Client: The target is response regulator rcp1: MQRDRTVGRPMEILLVEDSLTAARLTMATLRGGHLQHRITWVPNGEEAIEFVFQRGKFSRAPRPDLILLDLGLPKRDGREVLQEIKADPDLLQIPIVVLTASTSEEDRIVSERLKVESYLTKPIDMNRFLEVIKELSRFWRADMILPGPAASSQQSG
The starting nanobody, numbered sequentially along its chain, is: QVQLVESGGGSVQAGGSLRLSCAASGTTLSDLQVGWFRQAPGKEREGVAALIARYGATYYADSVKGRFTVSLDNAKNTVYLQMNSLKPEDTALYYCAAVEFTIYGSLEPELYDYWGQGTQVTVSA

This is the structural model for those sequences.
Amino acid sequence: MQRDRTVGRPMEILLVEDSLTAARLTMATLRGGHLQHRITWVPNGEEAIEFVFQRGKFSRAPRPDLILLDLGLPKRDGREVLQEIKADPDLLQIPIVVLTASTSEEDRIVSERLKVESYLTKPIDMNRFLEVIKELSRFWRADMILPGPAASSQQSG
Amino acid sequence: QVQLVESGGGSVQAGGSLRLSCAASGTTLSDLQVGWFRQAPGKEREGVAALIARYGATYYADSVKGRFTVSLDNAKNTVYLQMNSLKPEDTALYYCAAVEFTIYGSLEPELYDYWGQGTQVTVSA
Repeated sequence: MQRDRTVGRPMEILLVEDSLTAARLTMATLRGGHLQHRITWVPNGEEAIEFVFQRGKFSRAPRPDLILLDLGLPKRDGREVLQEIKADPDLLQIPIVVLTASTSEEDRIVSERLKVESYLTKPIDMNRFLEVIKELSRFWRADMILPGPAASSQQSG
Repeated sequence: QVQLVESGGGSVQAGGSLRLSCAASGTTLSDLQVGWFRQAPGKEREGVAALIARYGATYYADSVKGRFTVSLDNAKNTVYLQMNSLKPEDTALYYCAAVEFTIYGSLEPELYDYWGQGTQVTVSA
């Protein structure tokens, strides 16, 4: 019996963020490292739900491996998005990281006891992002290519 | 160095058809979101169609729905815009554009990073 070898697949990241400027900054940061991932951006909670449940025009969308979620979303509150995802047993395996505007906002949101896996303050810091990936090691599948530190480029010029 | 090159423009009578091509180098179009845009004389650039190849998703401006179809040829690394039932109002310079992340349903030019030089489509009455 012959089996095809899988080298591994890039992580699929869903970014839920209503600000174009913030979304572009986040995506530029995440693409600037030695990261193996694919990013999909949705600008509101309704589309986030449709995406993760693969409904309508998202019927061919991949299931995300990681969700970066801003809670202050138009059309549908990010807390409602979180609640719907966490209510589905098949989606519980997807870690959710909440994006916050400041460390003071993060402290306030942490006190809400949301069922999320971690938090990141915007603008996203690559080192902090990699720490979060390491903290979430129980979620990663063996065939997933994990983000790692950017290749060090020792400057001498 | 992503480069996009449009071709296939030309002159056609109303009711006719044209197929535009957007060939890419320096990237694989199946990894990108590709959009078609157009700019008529004296008007702002507007979105016409978009393709998210890895999801097989397409989006169209209302003015072209049912008449235009976007598709990808992976082997040629080329996106096509099939334009049928052309009208004089479709006369414009047509651009191919791309962005490296997926933007659900967006036909907004400011969201796209890479642009071609454009190909002229002229539809006579």

Consultant: Every structure and binding outcome here is a computed prediction, with no measured affinity behind it.

Client: Is a candidate with R54A and T102P a stronger binder than the starting sequence, or a weaker one?

Consultant: A far weaker one, by prediction, with no reliable placement on the target. In CDR2, Arg54 lies against the target's like-charged Arg38. In CDR3, Thr102 pairs its backbone with the target's strand at Ile39 and Trp41. Proline lacks a backbone NH and may break that pairing, though the mutations aren't tested separately.

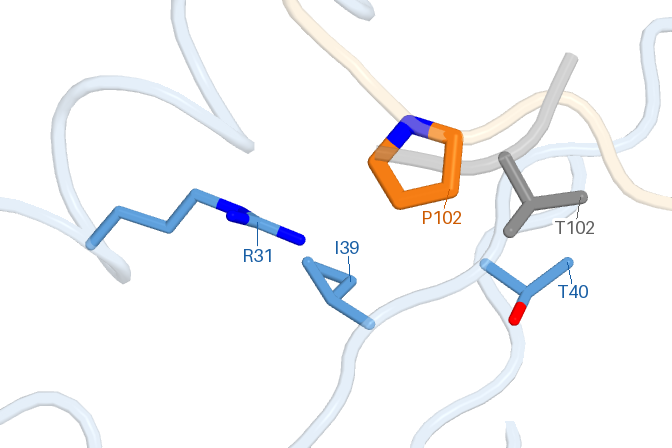
T102P near target Arg31, Ile39 and Thr40, with the old side chain gray, the new one orange and target residues blue. These views use one predicted model apiece and draw its polar contacts as dashes; the text goes by what most predictions agree on, which may be fewer bonds.

Client: Say we engineer in E100K and T102I. Gain, loss, or no real change?

Consultant: A predicted loss. Ile102 keeps the strand pairing, but Lys100 in CDR3 gives up glutamate's salt bridge to Arg31 on a target helix. Charge repulsion is a plausible cause, even though the binder's Phe101 and Asp113 pick up contacts with that arginine.

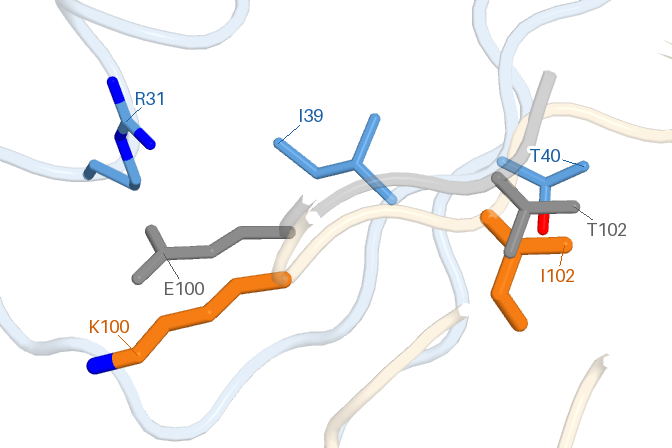
T102I and E100K with target Arg31, Ile39 and Thr40.

Client: Which direction does binding move with D31L, Y104E and E110R?

Consultant: Sharply downward in the prediction, leaving no trustworthy pose. Asp31 in CDR1 only grazes the target's Arg38. In CDR3, Tyr104 rests against the target's Phe58, and Glu110 hydrogen-bonds through its backbone to the target's Arg24. Replacing an aromatic contact with a charge could hurt, as could putting arginine beside arginine.

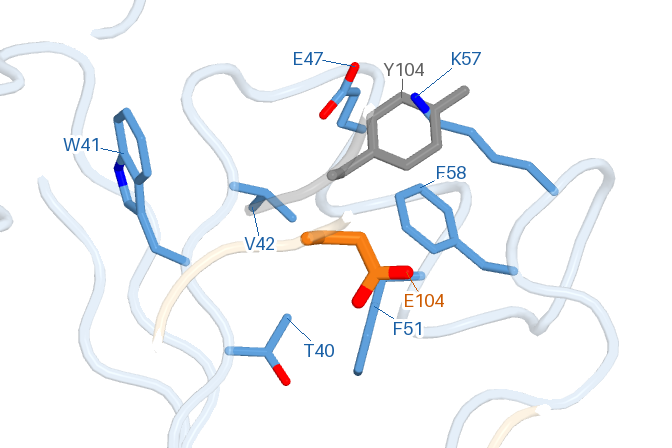
Y104E with target Thr40, Trp41, Phe51, Lys57 and Phe58.

Client: Should D31L with Y112D be considered a gain-of-binding candidate?

Consultant: No, it is predicted to lose heavily, and no dependable complex emerges. The binder's Asp31 and Tyr112, the latter in CDR3, merely brush the target's Arg38 and Arg24 respectively. Such faint contacts don't explain the drop.

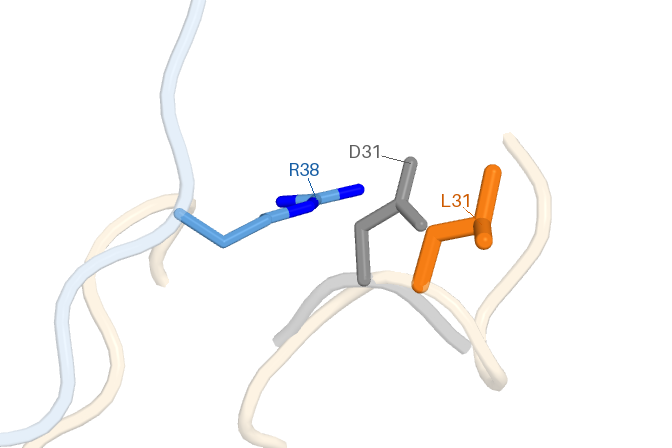
D31L beside target Arg38.

Client: Do D31W and D113Y give the target a stronger partner?

Consultant: No, a roughly equivalent one is expected. The binder's Trp31 leans on the target's Arg38, and Tyr113 in CDR3 on the target's Arg31. Meanwhile, the hydrogen bond from Leu111's backbone and the salt bridge from Asp113, both to the target's Arg24, disappear. The gains and losses may cancel, and the parent sequence stays.

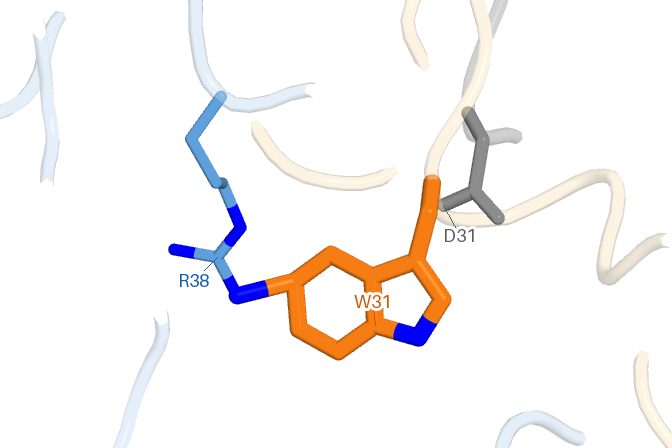
D31W beside target Arg38.

Client: With Y55H and Y104G, does the binder lose grip?

Consultant: Yes, its modelled grip loosens. Tyr55 in CDR2 touches the target's Pro62; histidine also hydrogen-bonds to Thr40 and reaches Phe51, Phe58 and Ala61. Gly104 bonds to the backbone of the target's Trp41 but has no ring to offer Phe58. The binder shifts, and its Glu100 loses the salt bridge, so the new contacts apparently don't compensate.

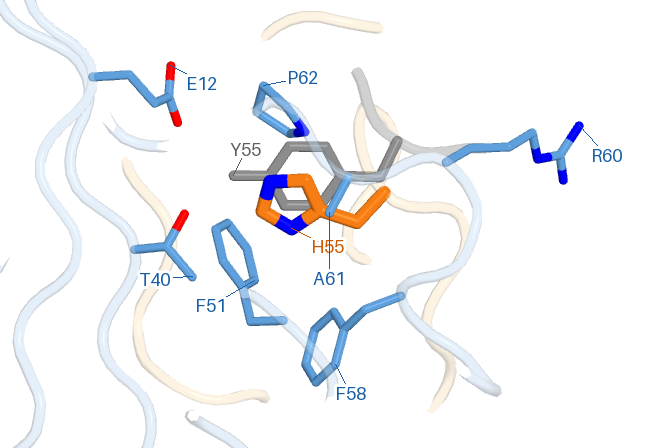
Y55H with target Thr40, Phe51, Phe58, Ala61 and Pro62.

Client: Which better describes Y55K with E100M, stronger or weaker?

Consultant: Much weaker, as computed, without a credible docking position. Lysine replaces the ring against the target's Pro62 and brings positive charge toward an arginine-rich surface. Methionine cannot form a salt bridge with the target's Arg31. Either could contribute.

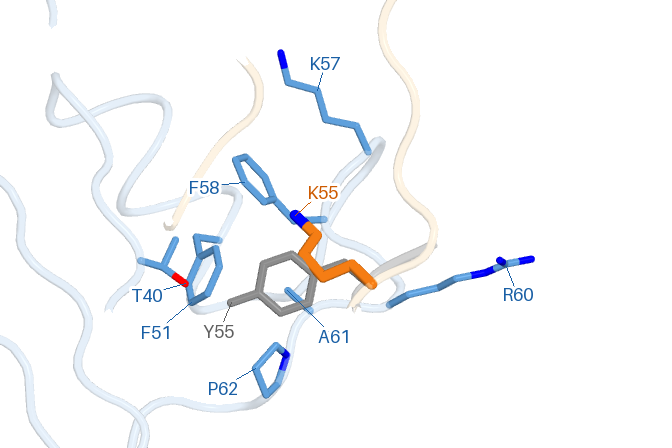
Y55K laid onto the earlier design's pose, with target Thr40, Phe58, Arg60 and Pro62.

Client: Say we introduce R54A and E100N. Gain, loss, or no real change?

Consultant: A predicted gain, and this becomes the parent sequence. Ala54 still touches the target's Arg38, now without a like charge, while Asn100 hydrogen-bonds to the target's Arg31 in place of the salt bridge. Relief of repulsion is a likely reason, though it isn't isolated. The gain also points to proline as the trouble in the first candidate.

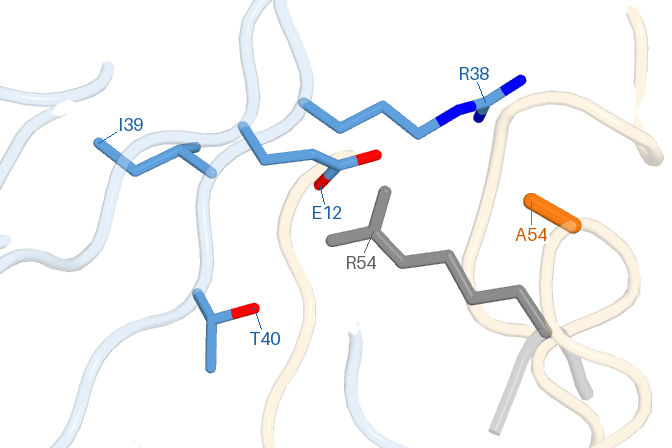
R54A with target Glu12, Arg38, Ile39 and Thr40.

Client: Which way does binding move with Y55W and Y104F?

Consultant: Steeply downward, the prediction says. In the new parent sequence, Tyr55 hydrogen-bonds to the target's Glu12 and touches Arg38 and Pro62, while Tyr104 nestles among Thr40, Phe51, Phe58 and Ala61. Trp55 loses the Glu12 bond and occupies that second patch, leaving Phe104 against the target's Lys57 and Phe58. The larger ring may be crowding out its neighbor.

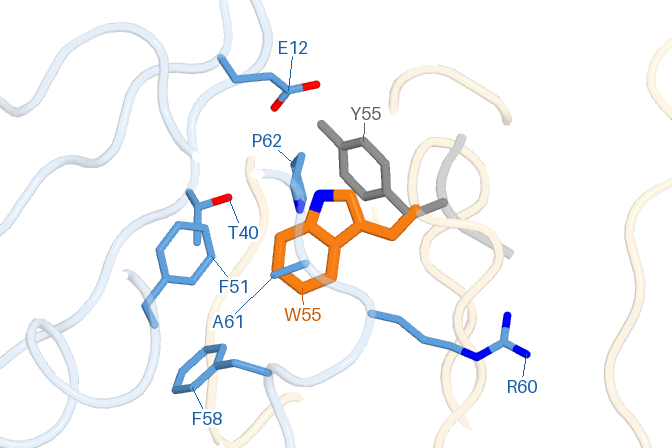
Y55W with target Glu12, Thr40, Phe51, Phe58, Ala61 and Pro62.

Client: Does the candidate with D31E, Y104S and L111F count as a gain?

Consultant: No, a large loss is predicted. The binder's Asp31 forms a salt bridge with the target's Arg38 in this parent sequence, and Glu31 doesn't keep it. Ser104 finds hydrogen bonds to the target's Trp41 and Glu47 but vacates the Phe51 and Phe58 patch, which may be costly. The binder's Asn100 also loses its hydrogen bond. In CDR3, Phe111 preserves leucine's contacts with the target's Leu20, Arg24 and Trp41.

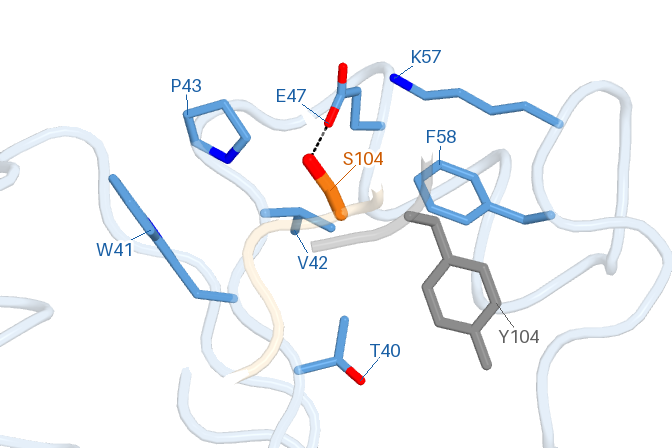
Y104S with target Thr40, Trp41, Val42, Glu47 and Phe58.

Client: Could you check whether Y55F, T102V and Y112F make a stronger partner?

Consultant: They make a far weaker one in the model. Lacking the hydroxyl, Phe55 cannot bond to the target's Glu12 and retains only Pro62. Val102 keeps the strand pairing and adds contact with the target's Arg38, while Phe112 has no lasting contact. The binder's Asp31 also loses its salt bridge. I suspect the hydroxyl at 55, but no candidate isolates it.

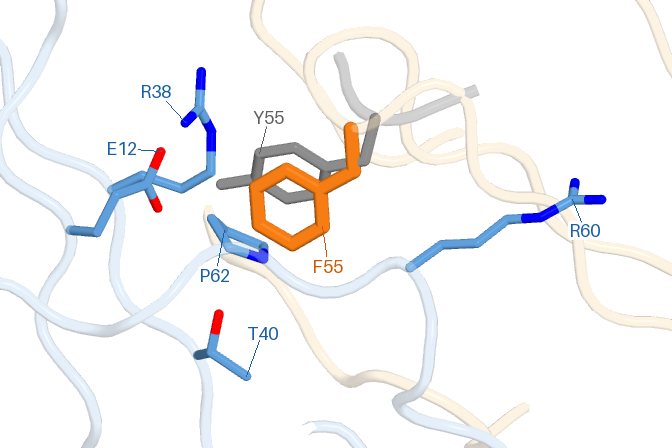
Y55F with target Glu12, Arg38, Thr40 and Pro62.

Client: With A54P, N100E and T102Y, does the grip loosen?

Consultant: No, it is predicted to tighten greatly, and this is the new parent sequence. Pro54 stays against the target's Arg38, and Glu100 restores the salt bridge to its Arg31. Tyr102 keeps the backbone pairing and lies across the target's Arg38 as well as Thr40, while the binder's Ala57 gains contact with the target's Arg60. An aromatic ring suits arginine's flat charged group, and proline may steady CDR2, but the three mutations share the credit.

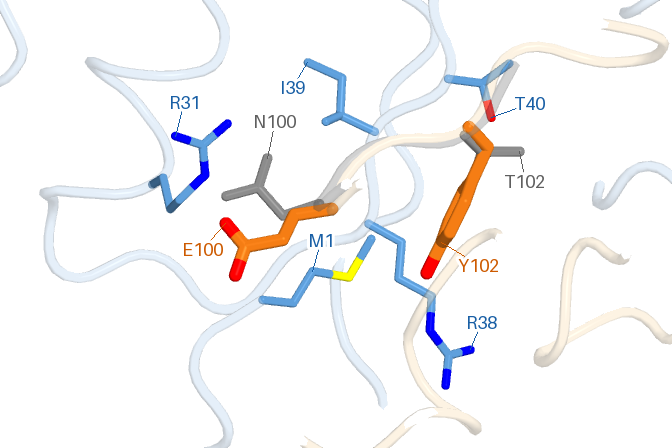
T102Y and N100E with target Arg31, Arg38, Ile39 and Thr40.

Client: Is a candidate with L32V and F101W stronger or weaker?

Consultant: Neither; its predicted binding is about equal, so the parent sequence stands. Position 32 in CDR1 makes no persistent contact either way. Trp101 covers Arg24 and Met27 on the target's helical face as phenylalanine does, suggesting room for either ring. The binder's Leu111 loses its backbone bond to Arg24, with little apparent effect.

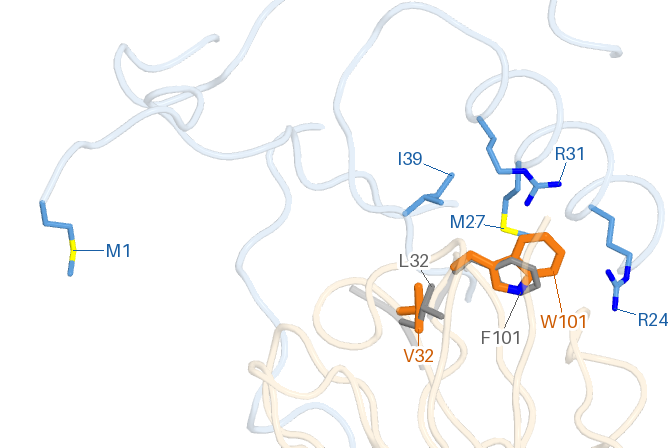
F101W and L32V with target Arg24, Met27, Arg31 and Ile39.

Client: Say we put in D31E, L32W and Y55L. Gain, loss, or no real change?

Consultant: A large predicted loss, with no convincing bound arrangement. The binder's Asp31 now only skims the target's Arg38, and Leu32 has no stable contact. Leu55 cannot supply tyrosine's hydrogen bond to the target's Glu12, a plausible cause, although a bulky Trp32 might also disturb CDR1.

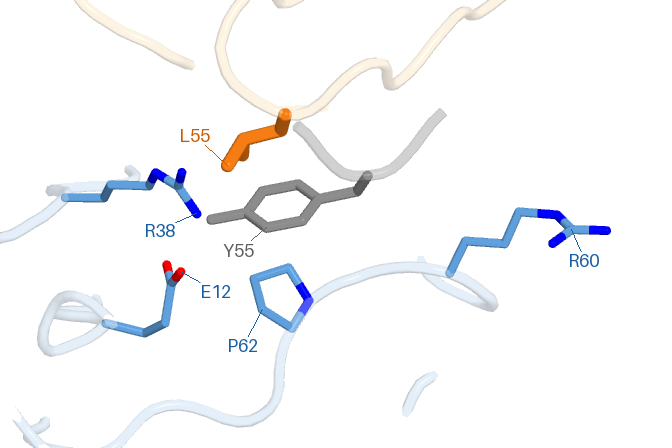
Y55L with target Glu12, Arg38, Arg60 and Pro62.

Client: Which direction does binding take with G56E and F101N?

Consultant: Far downward, by prediction. In CDR2, Glu56 forms a salt bridge with the target's Arg60, which glycine hardly reaches. However, Asn101 leaves the target's Arg24 and Met27 and just grazes His37 and Ile39. The binder shifts, and its Tyr55, Ala57 and Tyr59 lose contacts with the target's Glu12, Arg60 and Lys57 respectively. Losing the ring, or glycine's flexibility, may outweigh the new bridge.

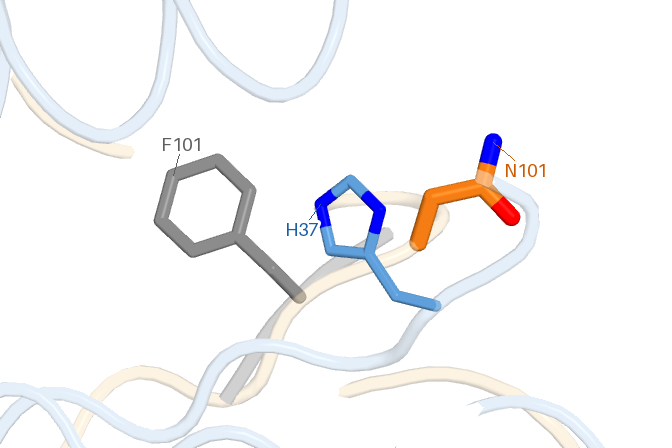
F101N near target His37, with the old binder laid onto the new pose.

Client: Which sequence is best overall?

Consultant: The candidate made with A54P, N100E and T102Y. Position 100 is back to its original glutamate, so the net mutations are R54P and T102Y. Its interface is confidently modelled, and its predicted binding is far better than the starting sequence's.
Its sequence is: QVQLVESGGGSVQAGGSLRLSCAASGTTLSDLQVGWFRQAPGKEREGVAALIAPYGATYYADSVKGRFTVSLDNAKNTVYLQMNSLKPEDTALYYCAAVEFYIYGSLEPELYDYWGQGTQVTVSA

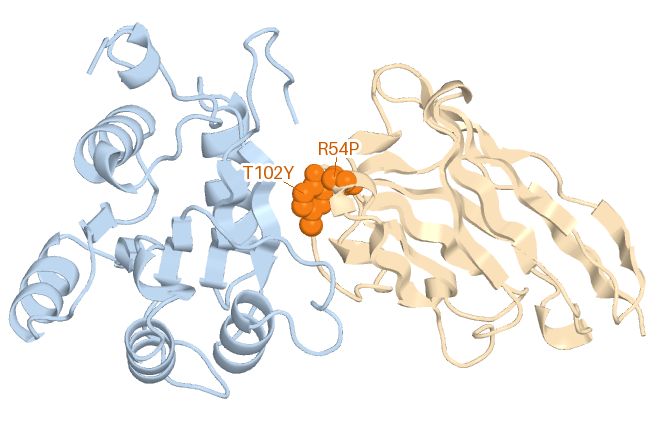
The whole final complex, with the target pale blue, the binder pale orange and side chains that differ from the start as orange spheres.

Client: What does this target want from a binder?

Consultant: The predictions favor a CDR3 that pairs its backbone with the target's Ile39 and Trp41 through position 102, ideally tyrosine, with Ile103 against Trp41. They favor phenylalanine or tryptophan at 101 over the target's Arg24 and Met27, and Tyr104 in its Phe51 and Phe58 patch. In CDR2, they favor Tyr55 bonding to the target's Glu12 and a compact, uncharged residue at 54 beside its Arg38.

The target's Arg31 suits glutamate at 100, with asparagine tolerated. Its Arg24 meets the binder's Asp113 and the backbones of Glu110 and Leu111, though some of those bonds seem dispensable.

The predictions argue against positive charge facing these arginines, proline at 102, a small polar residue at 101, and replacing Tyr55 or Tyr104. Since every candidate combines mutations, these preferences for individual positions remain inferences.